Engineer: How does a small helical binder grip a surface where exposed hydrophobic side chains lie among charged groups and bare loop backbone? That is the problem posed by this site on 7457_t:CDS:1, from Dentiscutata erythropus.

The target sequence is: MTTLTFNDRVNTAVSIVTEQYPDAKLYESDAKATGGPTTDPDKINEMTVKFQNVNNSTVIIKEISPGKFGKPELVDAPLLEDVVIQWPMDLSRANQLKEAAGFKEPYTTVNLRNPLGPQKGNPLLIFGNGSSQFVFVDTVTGKVTTGN

The starting minibinder is: ETELQRHNRESILIFLSEMGVDVRGLDDEDVIYATAEALKRLSPKRQERFAEVMRRIYSDELMDLFERELGR

Folding the sequences together gives this model.
Amino acid sequence: MTTLTFNDRVNTAVSIVTEQYPDAKLYESDAKATGGPTTDPDKINEMTVKFQNVNNSTVIIKEISPGKFGKPELVDAPLLEDVVIQWPMDLSRANQLKEAAGFKEPYTTVNLRNPLGPQKGNPLLIFGNGSSQFVFVDTVTGKVTTGN
Amino acid sequence: ETELQRHNRESILIFLSEMGVDVRGLDDEDVIYATAEALKRLSPKRQERFAEVMRRIYSDELMDLFERELGR
Repeated sequence: MTTLTFNDRVNTAVSIVTEQYPDAKLYESDAKATGGPTTDPDKINEMTVKFQNVNNSTVIIKEISPGKFGKPELVDAPLLEDVVIQWPMDLSRANQLKEAAGFKEPYTTVNLRNPLGPQKGNPLLIFGNGSSQFVFVDTVTGKVTTGN
Repeated sequence: ETELQRHNRESILIFLSEMGVDVRGLDDEDVIYATAEALKRLSPKRQERFAEVMRRIYSDELMDLFERELGR
């Protein structure tokens, strides 16, 4: 009866991957709206979780159905940087903050990752709508920004 | 294009958006110029990491342009 949260699904992926690749570190989780653009965070599924691994390699795991993941896949290719250690916010809260800040447009993607800019920052939940703008929610402070 | 290449290309667009660039409608050459400019605010080590990832995404011609614009 309990609906799996975005964070529950990310943590499931972390558990599966680190069992097989104990040195892998969470880099990014991205997920897509099933059925097209949505304002309902419960419609964000099809999660892919990427891990920085040793030897400049990447481990990728893909969600088959809500909360159920396929096999981890090792890829001999790098990621940009920075692992995510803690993020104290779930997607439903981030969506509420996004709407409260006035950004109510439908989105098709959500990404959890560290910012890549010059300043250290907290992990972000990033809402995207295809080739349009991104809306960033700081998972620690709740601050909502756009890149432009 | 591999799945990781596609994800890394999206990561570059997210980076540009984070840095204040309107990414709507940019072609690859536009992305190269914008990324080189944005990366000037990052350390040389981070610039090198971006270049390493980008070489797996973009042609040699575009990467030559990138390196030139970055001042390398």

Analyst: It has to cover the oily patches while giving partners to the polar groups it buries. All structures and binding changes here are computed, and none is confirmed by measurement. Each trial edits the template, meaning the best binder so far.

Engineer: Could serine 11 to asparagine in helix 1, with arginine 24 to isoleucine in a loop, give a tighter hold?

Analyst: No, the predicted hold stays similar, so the template stands. Asn11 keeps serine's hydrogen bond to target Arg113 and adds one to target Glu28, while Ile24 settles against target Gln133. The added contacts bring no evident benefit.

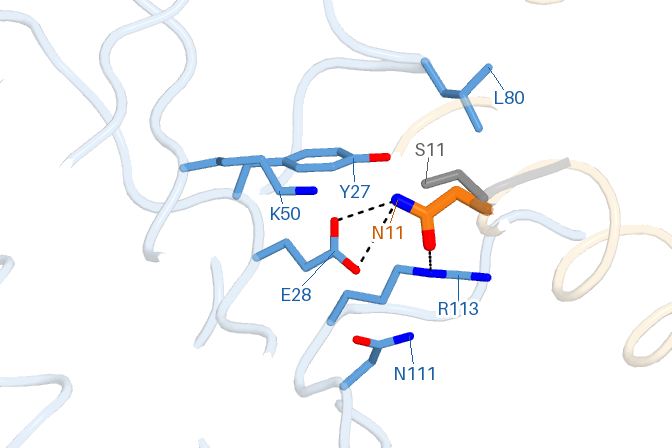
Serine 11 to asparagine, with the old side chain gray, the new one orange, and target residues including Glu28 and Arg113 blue. These views use one predicted model apiece and draw its polar contacts as dashes; some don't hold up in repeat predictions, and the text doesn't count them.

Engineer: Is serine 17 to aspartate, with arginine 56 to lysine in helix 3, worth synthesizing for tighter binding?

Analyst: No, it is predicted to bind worse. Asp17 adds hydrogen bonds to target Gly147 and Asn148, but Lys56 loses arginine's bond to the target's Asp76 backbone and its packing against Ala77 and Pro78. Either edit could be responsible.

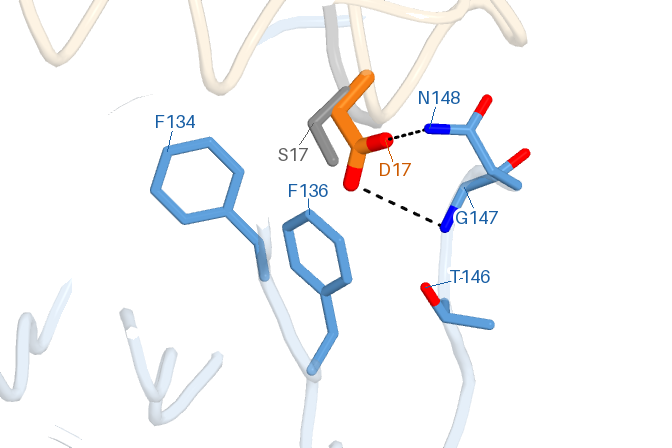
Serine 17 to aspartate, near target Phe134, Phe136, Gly147 and Asn148.

Engineer: Is binding enhanced by glutamate 18 to aspartate with arginine 49 to tyrosine?

Analyst: No, predicted binding is diminished. In helix 1, the shorter Asp18 loses hydrogen bonds to the backbone of target Leu116 and Gly117. In helix 3, Tyr49 trades a bond with target Asn56 for one with target Tyr27.

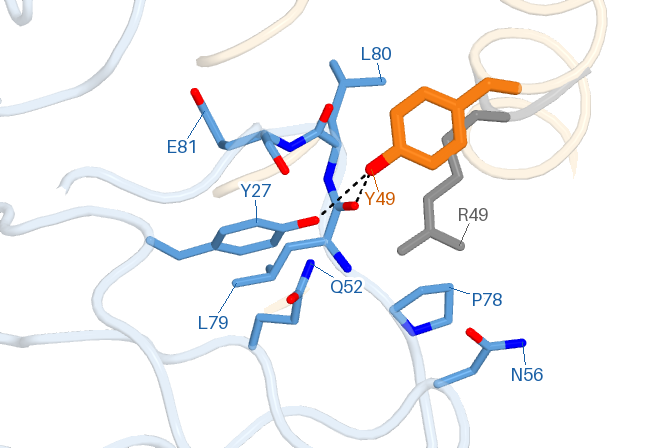
Arginine 49 to tyrosine, near target Tyr27, Asn56 and Leu79.

Engineer: Could valine 23 to isoleucine tighten the hold?

Analyst: Yes, a tighter hold is predicted, and the edit enters the template. Valine in this loop only grazes target Ser132 and Phe134, whereas isoleucine rests against both. Its extra carbon probably fills a small gap.

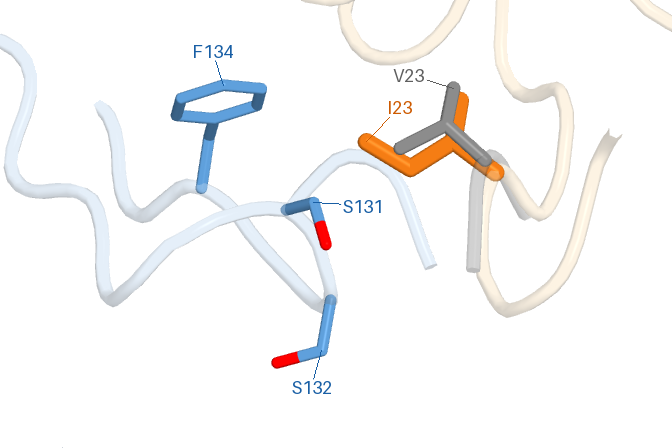
Valine 23 to isoleucine, beside target Ser131, Ser132 and Phe134.

Engineer: Is phenylalanine 15 to tyrosine, in helix 1, worth making?

Analyst: No, it is expected to bind worse. The ring keeps target Leu116 and also reaches the target's Leu80, Arg113 and Pro115, though binder Met19 loses target Pro118. Perhaps the hydroxyl is buried without a partner to replace water.

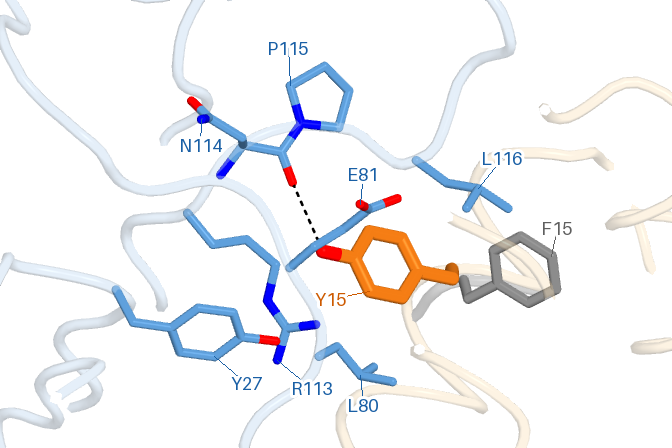
Phenylalanine 15 to tyrosine, among target Leu80, Arg113, Pro115 and Leu116.

Engineer: Does leucine 13 to tyrosine with arginine 46 to alanine enhance binding?

Analyst: No, modelled binding is diminished. Tyr13 lies more fully against target Phe134, but Ala46 in helix 3 gives up a salt bridge to target Glu81 and backbone hydrogen bonds with target Leu116 and Gly117. That loss plausibly outweighs the packing.

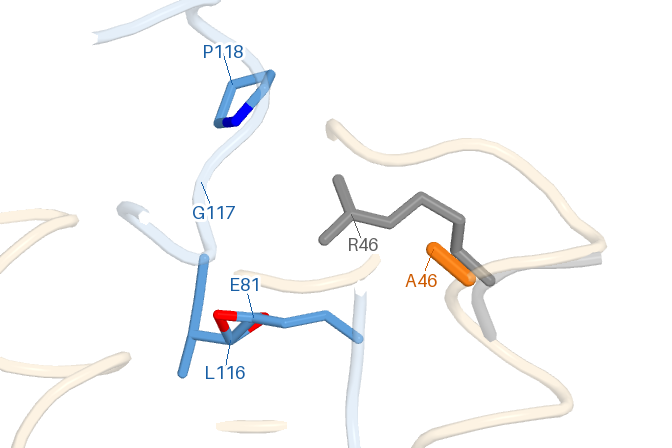
Arginine 46 to alanine, facing target Glu81, Leu116 and Gly117.

Engineer: Could phenylalanine 15 to tyrosine give a tighter hold alongside valine 21 to asparagine?

Analyst: No, the computed hold is looser. Tyr15 meets target Leu116 as phenylalanine does, and loop position 21 still only brushes the target. The contacts explain little, though tyrosine also fares worse alone.

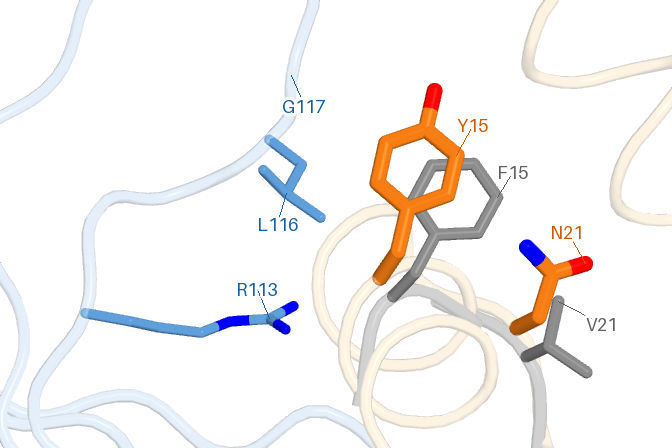
The phenylalanine 15 to tyrosine and valine 21 to asparagine variant, with target Arg113, Leu116 and Gly117.

Engineer: Is glutamate 3 to valine with aspartate 60 to proline worth synthesizing?

Analyst: Yes, likely so: predicted binding improves, and both edits join the template. Val3 gives up a salt bridge to target Lys62, and position 60 in helix 4 has no lasting contact either way. Binder His7 and Ser11 gain hydrogen bonds to target Asp30 and Glu28, respectively. Helix 1 may sit differently, but neither edit can take sole credit.

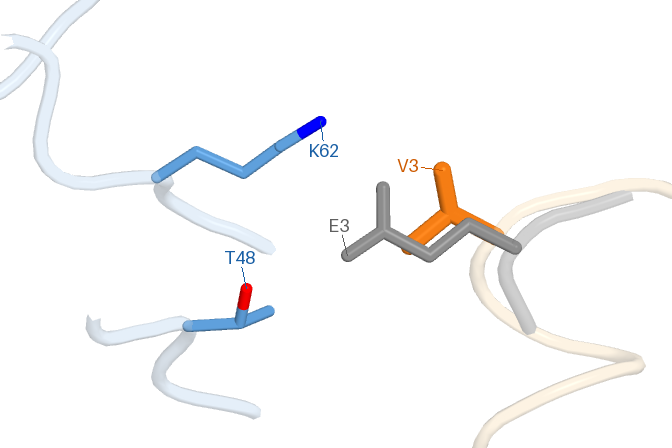
Glutamate 3 to valine, near target Thr48 and Lys62.

Engineer: Is binding enhanced by serine 11 to histidine with arginine 24 to histidine?

Analyst: No, it is predicted to fall sharply. His11 keeps a hydrogen bond to target Glu28 but loses those to target Arg113, and His24 withdraws from target Ser132. A ring may be too bulky at 11, although the paired edit clouds that reading.

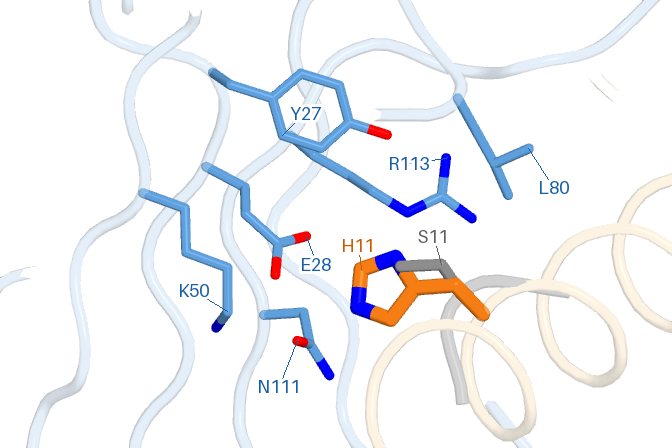
Serine 11 to histidine, near target Glu28 and Arg113.

Engineer: Could phenylalanine 50 to glutamine, in helix 3, strengthen the hold?

Analyst: No, a looser hold is predicted. Phenylalanine spans target Leu80 and Leu116, while glutamine keeps only the former. Binder Arg46 also loses its salt bridge, suggesting that the ring both covers the leucines and steadies its neighbour.

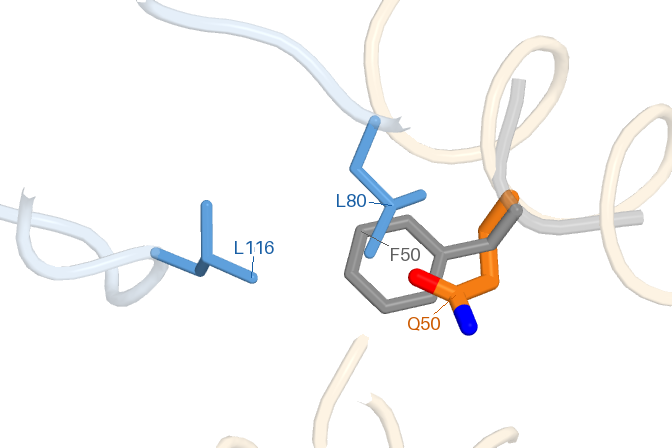
Phenylalanine 50 to glutamine, beside target Leu80 and Leu116.

Engineer: Is glutamate 10 to glutamine with glutamate 18 to asparagine worth making?

Analyst: No, weaker binding is expected. Position 10 stays at the fringe of the interface. Asn18 retains target Phe136 but loses the packing and hydrogen bonds along the target's Pro115 to Gly117 loop, the likelier cause.

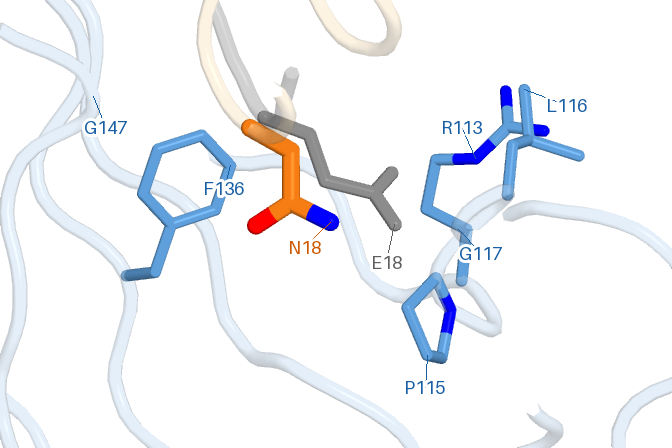
Glutamate 18 to asparagine, near target Pro115, Leu116, Gly117 and Phe136.

Engineer: Does aspartate 22 to asparagine enhance binding?

Analyst: No, predicted binding is essentially unaltered, and the template keeps aspartate. Either side chain in this loop only skims target Asn148, so its charge seems to matter little.

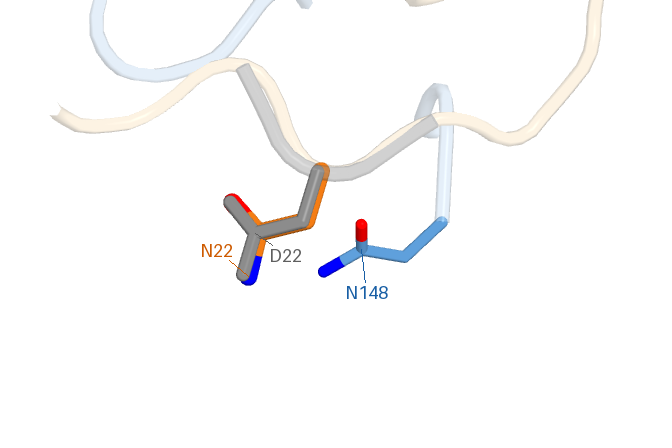
Aspartate 22 to asparagine, beside target Asn148.

Engineer: Could leucine 13 to lysine with serine 17 to lysine tighten the hold?

Analyst: No, the modelled hold is far looser. Lys13 loses leucine's faint contacts, Lys17 stays against target Phe134 and Phe136, and binder Ile23 loses target Phe134. Charges on helix 1 may suit this aromatic patch poorly.

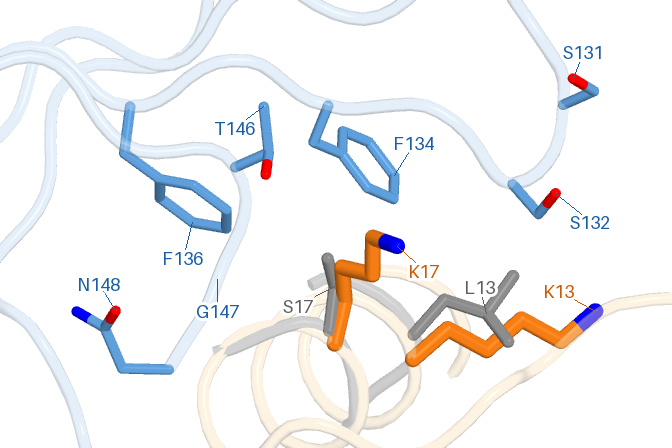
Leucine 13 to lysine and serine 17 to lysine, near target Phe134 and Phe136.

Engineer: Is glutamate 18 to aspartate worth synthesizing on its own?

Analyst: No, it is predicted to bind far worse. The charge is unchanged, yet the backbone bonds with target Leu116 and Gly117 vanish. Glutamate's extra methylene probably lets its carboxylate reach those amides.

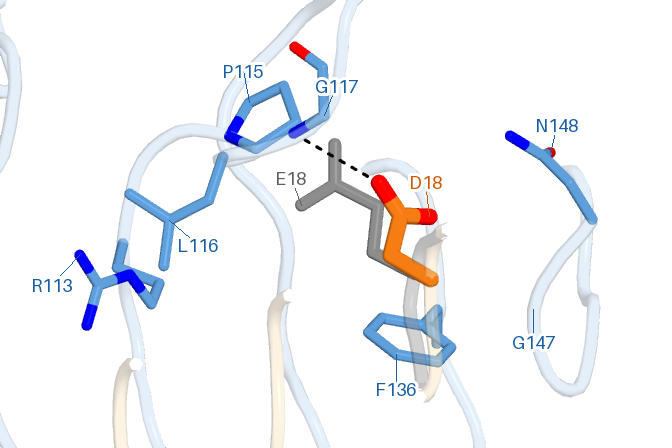
Glutamate 18 to aspartate, near target Leu116, Gly117 and Phe136.

Engineer: Is binding enhanced by glutamate 18 to arginine with arginine 56 to glutamine?

Analyst: No, computed binding is greatly diminished. Arg18 lies against target Pro115, Leu124 and Phe136, but its side chain cannot accept hydrogen bonds from backbone amides. Gln56 also slips from target Ala77, so both edits may contribute.

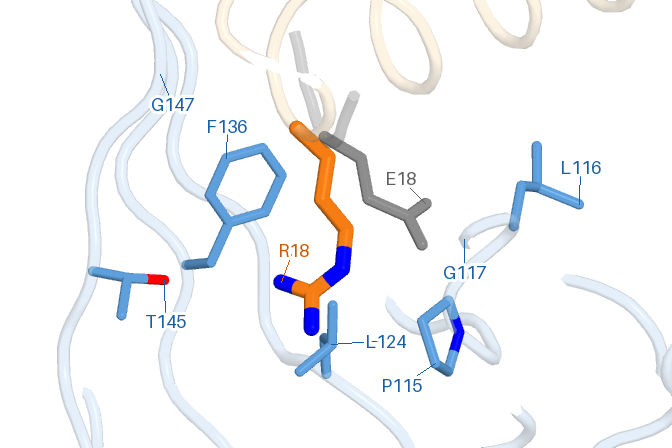
Glutamate 18 to arginine, among target Pro115, Leu124 and Phe136.

Engineer: Could histidine 7 to asparagine with arginine 49 to aspartate give a firmer hold?

Analyst: No, a much looser one is predicted. Asn7 keeps target Lys50 but loses target Asp30 and Thr48. Asp49 loses hydrogen bonds to the target's Asn56 and Leu79 backbone, and target Glu81 may repel it.

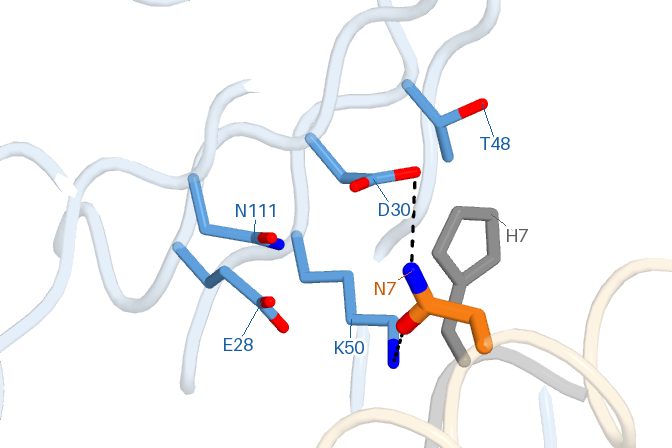
Histidine 7 to asparagine, near target Asp30, Thr48 and Lys50.

Engineer: Is histidine 7 to glycine with glutamate 10 to phenylalanine, both in helix 1, worth making?

Analyst: Yes, tighter binding is predicted, and both enter the template. Gly7 gives up the hydrogen bond to target Asp30, while Phe10 rests on target Phe134, which glutamate hardly reaches. Aromatic packing may outweigh the loss, but the edits are not separated.

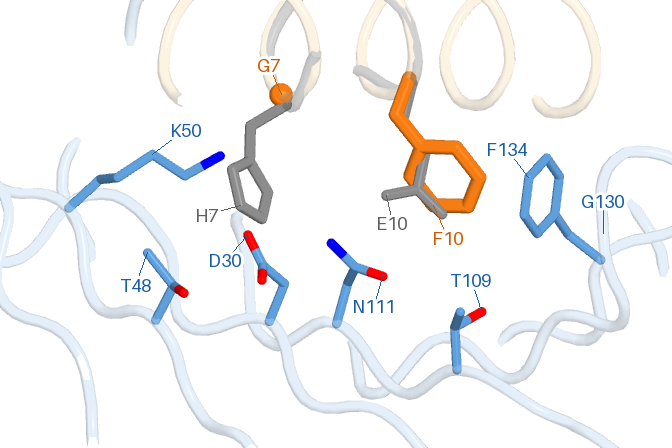
Histidine 7 to glycine and glutamate 10 to phenylalanine, with target Asp30, Lys50 and Phe134.

Engineer: Which design is best overall?

Analyst: The one carrying Val3, Gly7, Phe10, Ile23 and Pro60, predicted to bind far better than the start, with a confidently modelled interface.

Its sequence is: ETVLQRGNRFSILIFLSEMGVDIRGLDDEDVIYATAEALKRLSPKRQERFAEVMRRIYSPELMDLFERELGR

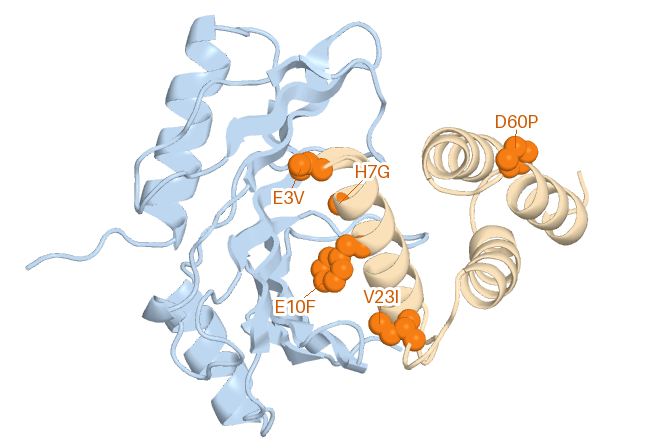
The final complex, with the target pale blue, the binder pale orange and side chains that differ from the start as orange spheres.

Engineer: What does this target want from a binder?

Analyst: The predictions favor hydrophobic cover in two places: binder Phe10, Ile14 and Ile23 around target Phe134, and binder Phe15, Phe50 and Val53 over the patch formed by target Leu80 and Leu116. They also favor long polar side chains that reach the target's backbone, most clearly Glu18, and probably Arg46, Arg49 and Arg56, whose evidence comes from paired edits.

They disfavor shortening binder Glu18 or making positions 15 and 50 more polar and, less certainly, bulk at 11 or charge at 13 and 17. Extra contacts alone do not reliably improve predicted binding.